# A nanobody against a helical face of a PadR-family protein

A serine with alanines on one side and acidic residues on the other marked the binding site on the target, a transcription regulator PadR N-terminal domain-containing protein. Successive rounds of edits to a nanobody were each made on the best design so far. All structures were computed, and the outcomes describe the predicted quality of the interface, untested by experiment.

Target sequence: MISADAIRGYIDLIVLSLLKRQPSYAYDLAKTITEVSDGEYTIKQTTLYTALKRLESAGLAASYAGVSDSGKSRTYYRLTSEGTAHLAAKVSEWEDTKTLIDRFAKGAH

Starting nanobody: DVQLQASGGGSVQAGGSLRLSCVASQNILNIYVMGWYRQVPGSQRERVALIYPGGTDYAGSVEGRFTISRDNAKNSIYLQMNNLKPEDSAVYYCRAMDRGSYWGQGTQVTVSS

A model of the two together, with the target as the first chain:
Amino acid sequence: MISADAIRGYIDLIVLSLLKRQPSYAYDLAKTITEVSDGEYTIKQTTLYTALKRLESAGLAASYAGVSDSGKSRTYYRLTSEGTAHLAAKVSEWEDTKTLIDRFAKGAH
Amino acid sequence: DVQLQASGGGSVQAGGSLRLSCVASQNILNIYVMGWYRQVPGSQRERVALIYPGGTDYAGSVEGRFTISRDNAKNSIYLQMNNLKPEDSAVYYCRAMDRGSYWGQGTQVTVSS
């Protein structure tokens, strides 16, 4: 089971990873997060909008007006070049962290 | 804080080459993203090249002509600029993206036709 506190530091990584797959709008991102986590994590809309605004302000994502498959007008977000680089850095940082923690956790349980 | 010192700018004729260097004041092993940006007067700084774990990225206007590289032992990144064009004339800035964003002082590149 994953606590909300444990995942809070990784919300940017999660959102950027989904934008790397394809440009998306907020509702679709929230739905996909629930699906990819097998229901173990459902992001609140306010948390997701705050993250998207932060990422856009930092130049890691860019928004544009688009039309969804259902024909509705939506605000889409896409990954920028800086966002791609930042995602790669966060993934590398996570892998280094996991390797370090594994050294201490291995054999403890 | 990371202090960055950019150098290697100058004047060159179209078709020429220059190599920019950016030296960091401290060890860059934990600075995962670095890059080069450029600015002409009256415009915003634009991305030229990024280097990050497992990859590089280039603006379309410089792809195939410019190469970014990184030497952690020298705490440096470089930009090899080949086949320079007048449109490449700008002040070039290096950038380190850690938890924040750190910029070097610019180095002027001038390409005459």

Numbering runs sequentially along each chain and follows no antibody scheme. In the starting model, the nanobody's CDR1 and CDR2 loops covered target A85, A88, A89 and S92. The site extended to target S81 and E82 at one end of the helix, and to E93, E95 and D96 at the other.

## CDR2 along the helix

Round 1 combined L50Y, P53I and D57H. Nanobody L50 had rested against target S81 and E82, P53 had lain on A89 and S92, and D57 had hydrogen-bonded to S81. The variant was predicted to bind worse and could not be placed reliably. Larger side chains may have crowded the helix, although no single edit could be blamed.

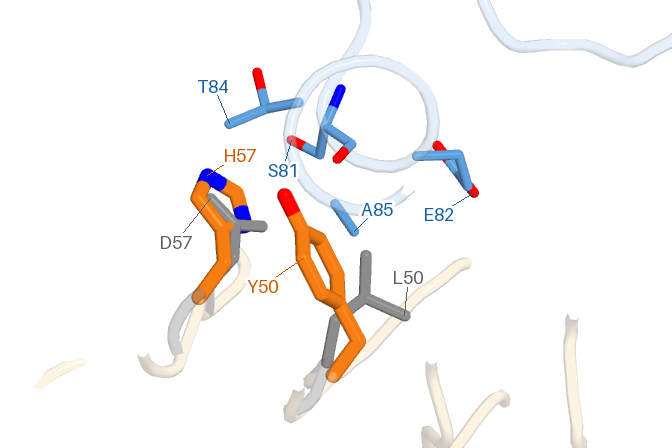
L50Y and D57H near target S81, E82 and A85, with old side chains in gray, new ones in orange and target residues in blue. In every panel, a dashed line is a polar contact in that particular model; some don't hold up in repeat predictions, and the text doesn't count them.

Round 2 made Y52W, enlarging a ring that lay over target A85 and A88. It ranked far lower, with no dependable pose. Alanines leave a shallow surface suited to aromatic packing, but the broader indole perhaps did not fit this arrangement of the loop.

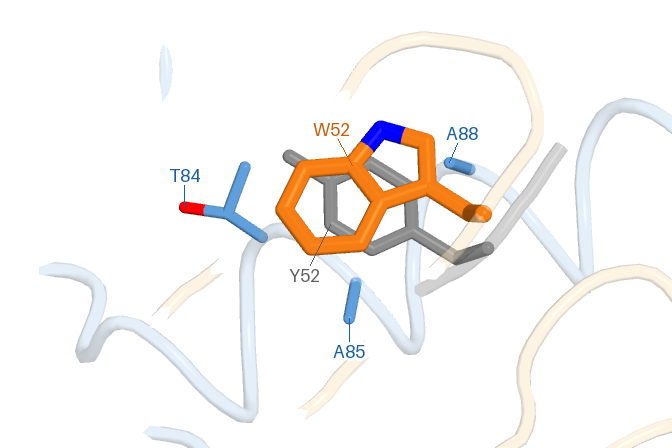
Y52W beside target T84, A85 and A88.

In round 3, G54S added a side chain where the nanobody had no stable target contact. The edit was predicted to impair binding greatly, and the model left the complex unresolved. The contacts offered no explanation, though this loop may have relied on glycine's backbone freedom.

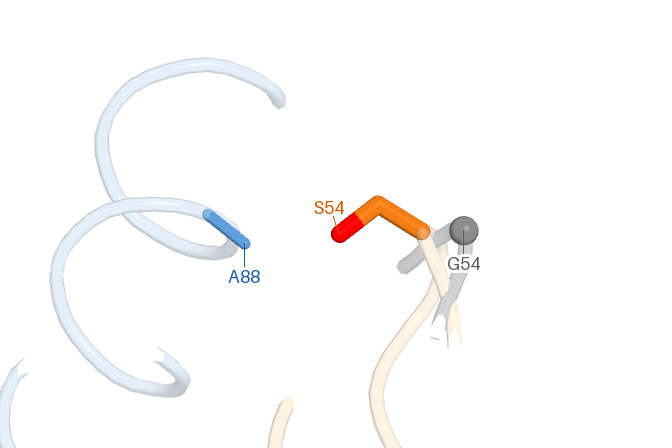
G54S near target A88.

Round 4 tested D57N, neutralizing the aspartate that hydrogen-bonded to target S81. Predicted binding was much worse, and the nanobody's placement was uncertain. An amide is a weaker acceptor than a carboxylate, which may have loosened the hold on the serine.

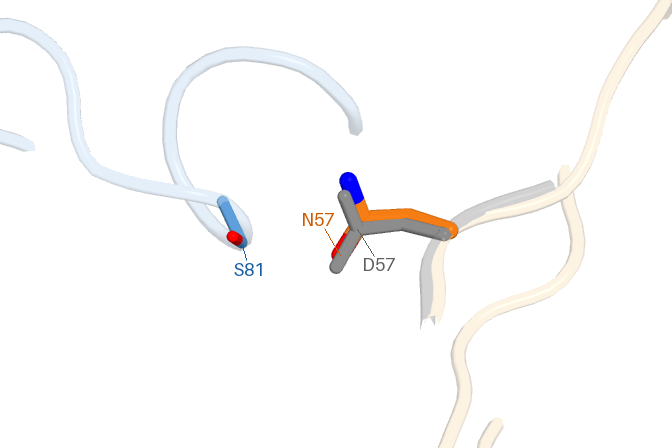
D57N beside target S81.

## The alanine patch and its borders

Round 5 introduced R95H in CDR3, where the arginine only grazed target E82. This was predicted to be very harmful, and no trustworthy pose emerged. Histidine is shorter and mostly neutral, so a longer-range attraction to the glutamate may have been lost.

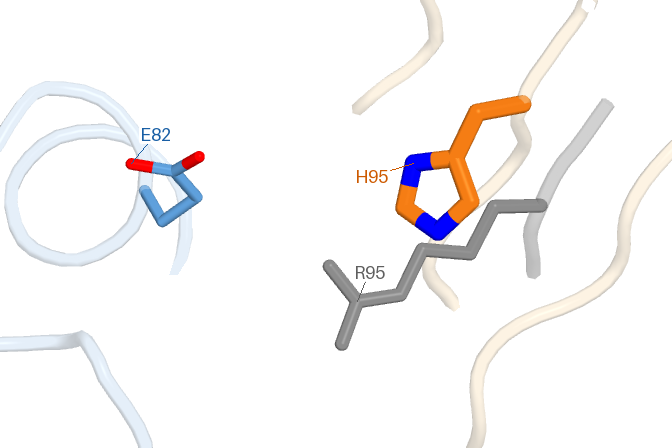
R95H near target E82.

Round 6 joined Y32R, L50V and P53F. Nanobody Y32 had packed against target A89, S92 and E93 and hydrogen-bonded to D96, while L50 met S81 and E82, and P53 met A89 and S92. The combination ranked far lower and gave no clear binding mode. Packing was plausibly disturbed at both ends of the site.

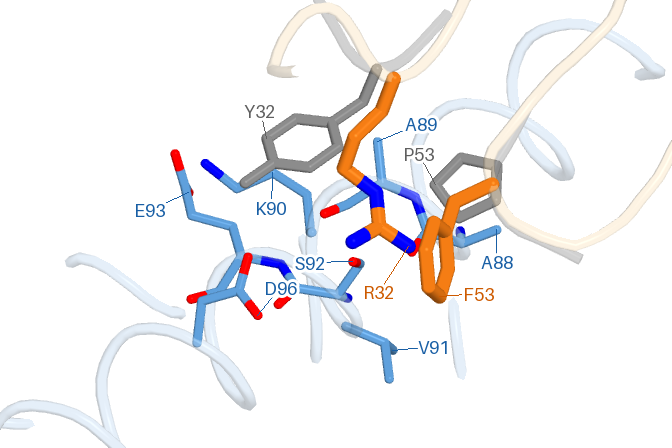
Y32R and P53F with target A89, S92, E93 and D96.

In round 7, L50R put a positive charge in place of the leucine beside target S81 and E82. The edit was predicted to be harmless but brought no gain, and it was not kept. The nanobody adopted a different pose, its R50 forming salt bridges with target D38 and E40. The arginine had apparently favored another acidic patch, so the similar rank said little about its fit at the original site.

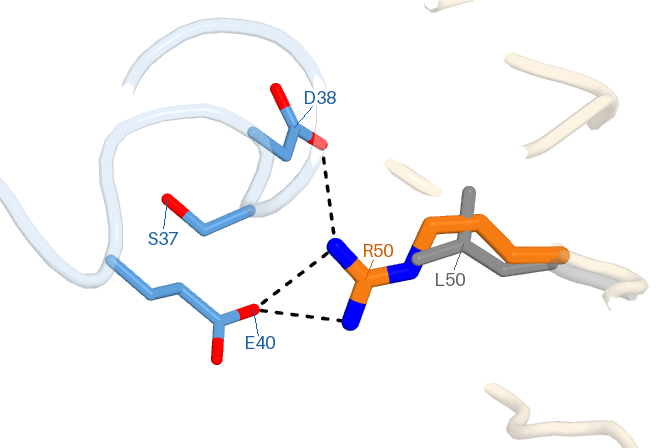
L50R with target S37, D38 and E40, the old binder laid onto the new pose.

Round 8 brought together Y32F, Y52F and P53T. These removed the hydroxyls from the tyrosine bonded to target D96 and the tyrosine over A85 and A88, and replaced the proline against A89 and S92. The variant was predicted to bind far worse, with no credible placement. A lost hydrogen bond and a looser loop could both have contributed.

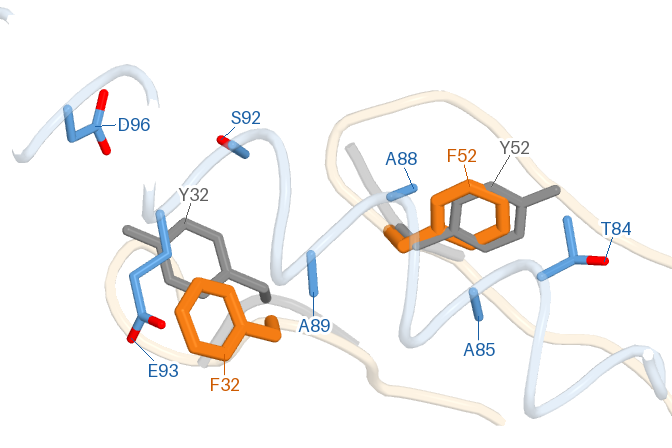
Y32F and Y52F with target A85, A88, S92 and D96.

## The loops around target S92

Round 9 combined P53K, G54S and D98S. Of the original residues, only P53 had steadily touched the target, at A89 and S92. Together the edits were predicted to improve binding, and the variant became the best design so far. Nanobody K53 formed a salt bridge with target D96 and S54 hydrogen-bonded to target E95, while S98 made no lasting contact.

The pose also shifted. Nanobody Y32 gained a backbone hydrogen bond to target S92, V33 moved from A85 to A88 and A89, and R95 now formed a salt bridge with E82. In the framework, Y37 lost its hydrogen bond to target E82, and R47 its packing against S81. Better pairing with the acidic residues probably helped, though no edit could be credited separately. Since G54S alone had ranked far lower, the serine's effect seemed to depend on the accompanying edits.

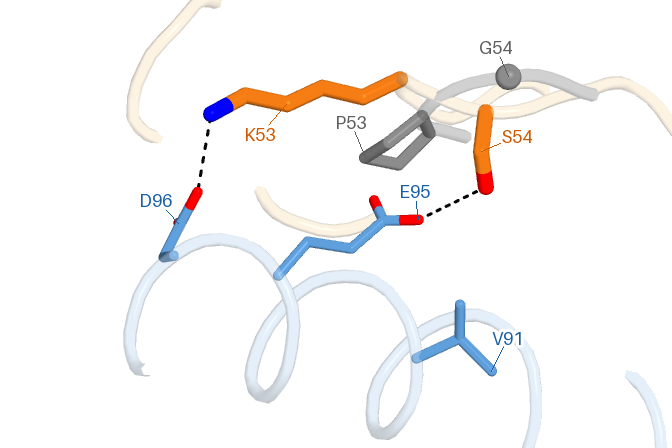
P53K and G54S with target V91, E95 and D96, the old binder laid onto the new pose.

On this background, round 10 made Y32F, Y52M and R95L. Nanobody Y32 had lain against target A89, S92 and E93, Y52 had covered A88, and R95 had paired with E82. The result ranked far lower and lacked a reliable pose. Leucine could not sustain the salt bridge, and losing the flat ring at position 52 may have added to the cost.

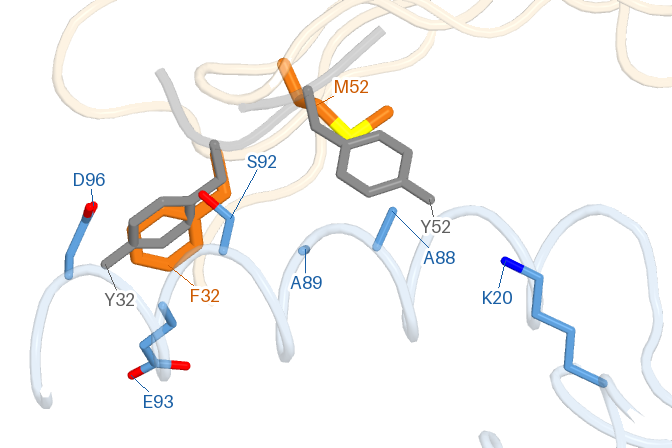
Y32F and Y52M near target A88, A89, S92 and E93.

Round 11 altered the same tyrosines through Y32S and Y52L, and added S54N at the serine bonded to target E95. The set was predicted to impair binding severely, leaving the geometry of the complex in doubt. Removing both rings probably left too little surface against the helix.

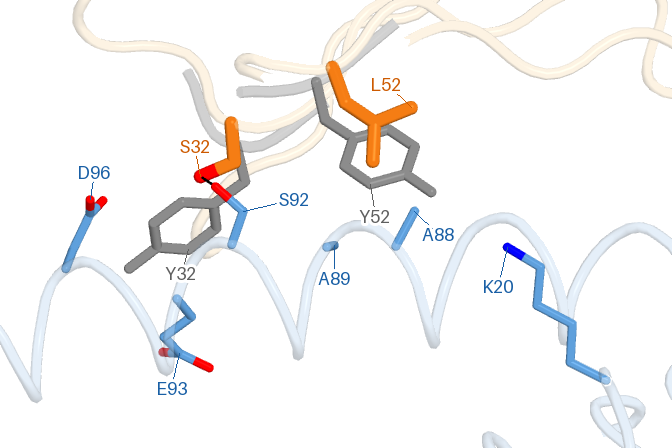
Y32S and Y52L near target A88, A89, S92 and E93.

Round 12 isolated Y32S, removing the ring that spanned target A89, S92 and E93. It ranked lower, though less steeply than the preceding combination. Nanobody S32 kept the contact with A89 and the backbone hydrogen bond to S92, but no longer packed against S92 or E93. The tyrosine's value therefore seemed to lie in its reach along the helix.

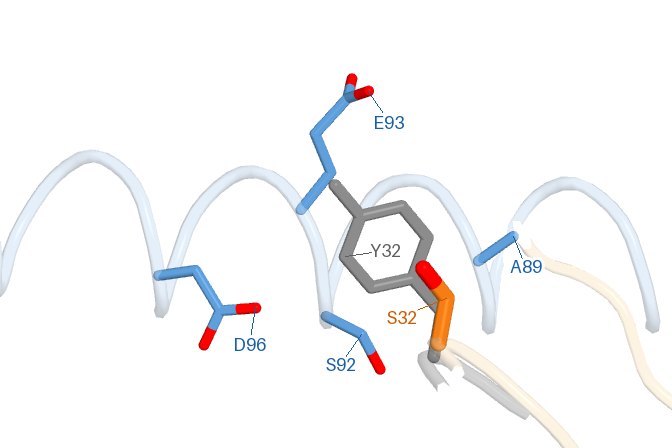
Y32S with target A89, S92, E93 and D96.

Round 13 returned to Y52W, at a tyrosine that now rested only on target A88. The edit was predicted to be helpful and was carried forward. Nanobody W52 covered both A88 and S92. The same edit had ranked far lower in round 2, which suggested that the shifted pose had made room for the indole.

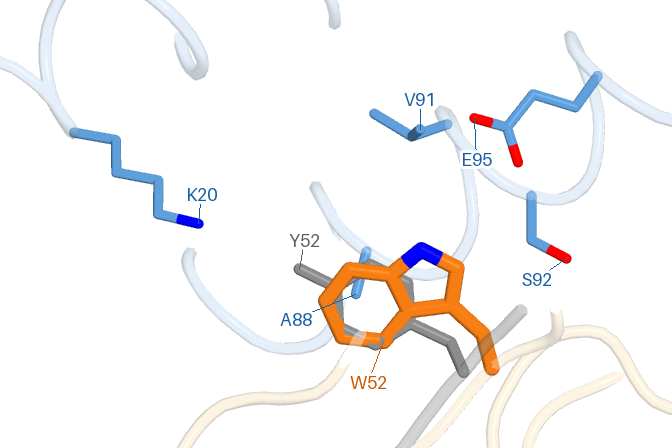
Y52W with target A88, V91, S92 and E95.

## The acidic flanks and the packing between them

In round 14, S54N replaced the hydroxyl side chain at the contact with target E95 by an amide. The variant was predicted to bind worse. Nanobody N54 still hydrogen-bonded to E95 and also packed against it, but Y32 lost its packing on target S92. The longer side chain may have nudged the neighboring loop away from the helix.

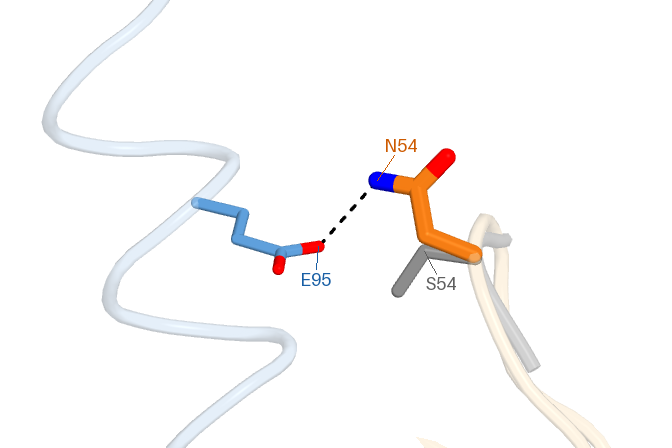
S54N beside target E95.

Round 15 applied R95W to the arginine paired with target E82. This was predicted to be harmful. Nanobody W95 settled against target A85, while the salt bridge disappeared and nanobody M97 lost its own contact with that alanine. The edit appeared to give up a charge pair for packing that methionine had already supplied.

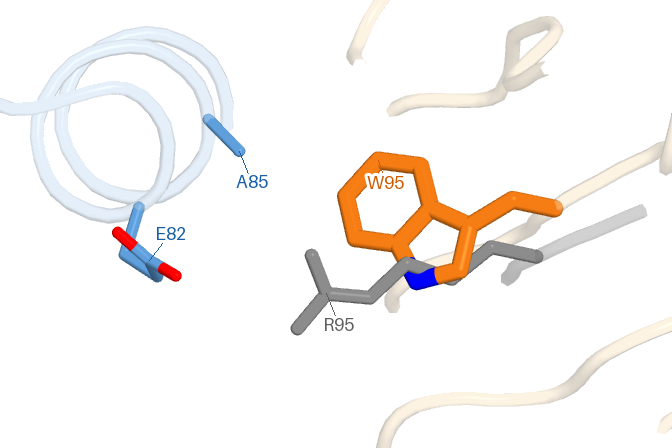
R95W with target E82 and A85.

Round 16 combined W52Y, D57N and R99D. Nanobody W52 had covered target A88 and S92, D57 by then only brushed T84, and R99 had no persistent partner. The variant ranked far lower, without a well-defined pose. Undoing round 13 probably explained part of the loss, and a new aspartate may have been unfavorable near an acidic site.

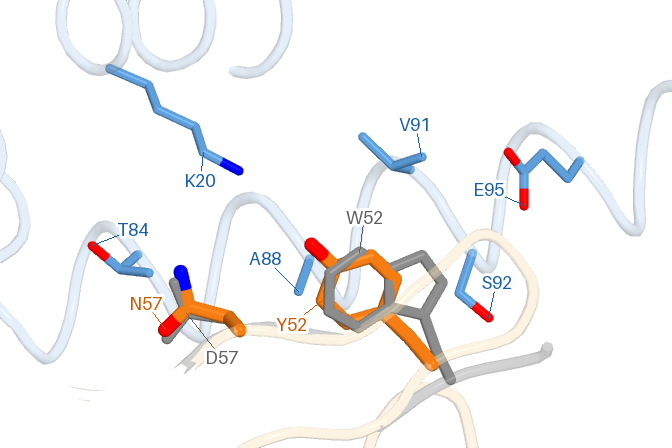
W52Y and D57N with target T84, A88 and S92.

Round 17 made Y32F, V33T and S54T. Nanobody Y32 had contacted target A89, S92 and E93, V33 had sat on A88 and A89, and S54 had bonded to E95. Much worse binding was predicted, and no placement could be trusted. A hydroxyl facing the alanines, a branched residue at position 54 and the missing tyrosine hydroxyl were all possible causes.

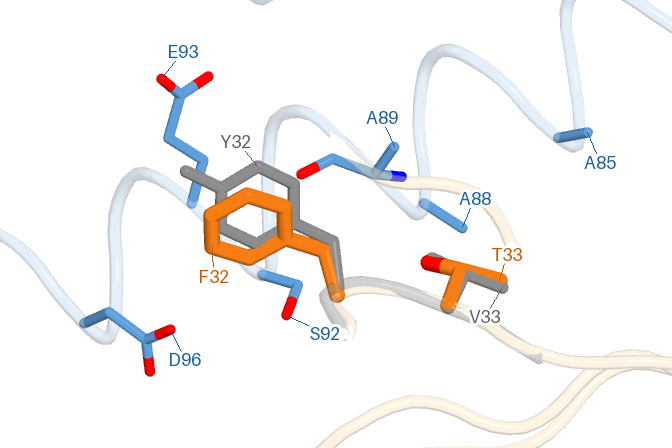
Y32F and V33T with target A88, A89, S92 and E93.

## The interface as a whole

The best design overall came from round 13. It carried Y52W, P53K, G54S and D98S, ranked far higher than the start, and had a confidently predicted interface.

Final nanobody: DVQLQASGGGSVQAGGSLRLSCVASQNILNIYVMGWYRQVPGSQRERVALIWKSGTDYAGSVEGRFTISRDNAKNSIYLQMNNLKPEDSAVYYCRAMSRGSYWGQGTQVTVSS

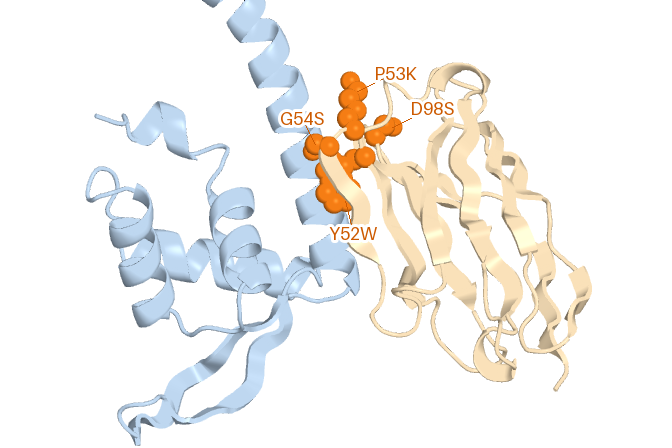
The final complex, with the target in pale blue, the nanobody in pale orange and side chains that differ from the start as orange spheres.

The predictions favored a binder that covered the small residues of the helix with aromatic and nonpolar side chains. Nanobody Y32 and W52 supplied broad rings around target S92, V33 covered A88 and A89, and L50 and M97 met A85. Around this core, the favored design paired nanobody K53 with target D96 and R95 with E82. It also offered a small hydrogen-bond donor, S54, to target E95, while framework R47 bonded to S81.

The predictions disfavored shrinking nanobody position 32 to serine, enlarging S54, or removing the positive charge at position 95, and in the starting pose they also disfavored neutralizing D57. Phenylalanine at position 32 appeared only in combinations, all ranked far lower, so its own effect remained unknown. The preferences in CDR2 were conditional: tryptophan at 52 and serine at 54 each ranked far lower alone, and belonged to higher-ranked designs only alongside K53 and S98, in the shifted pose.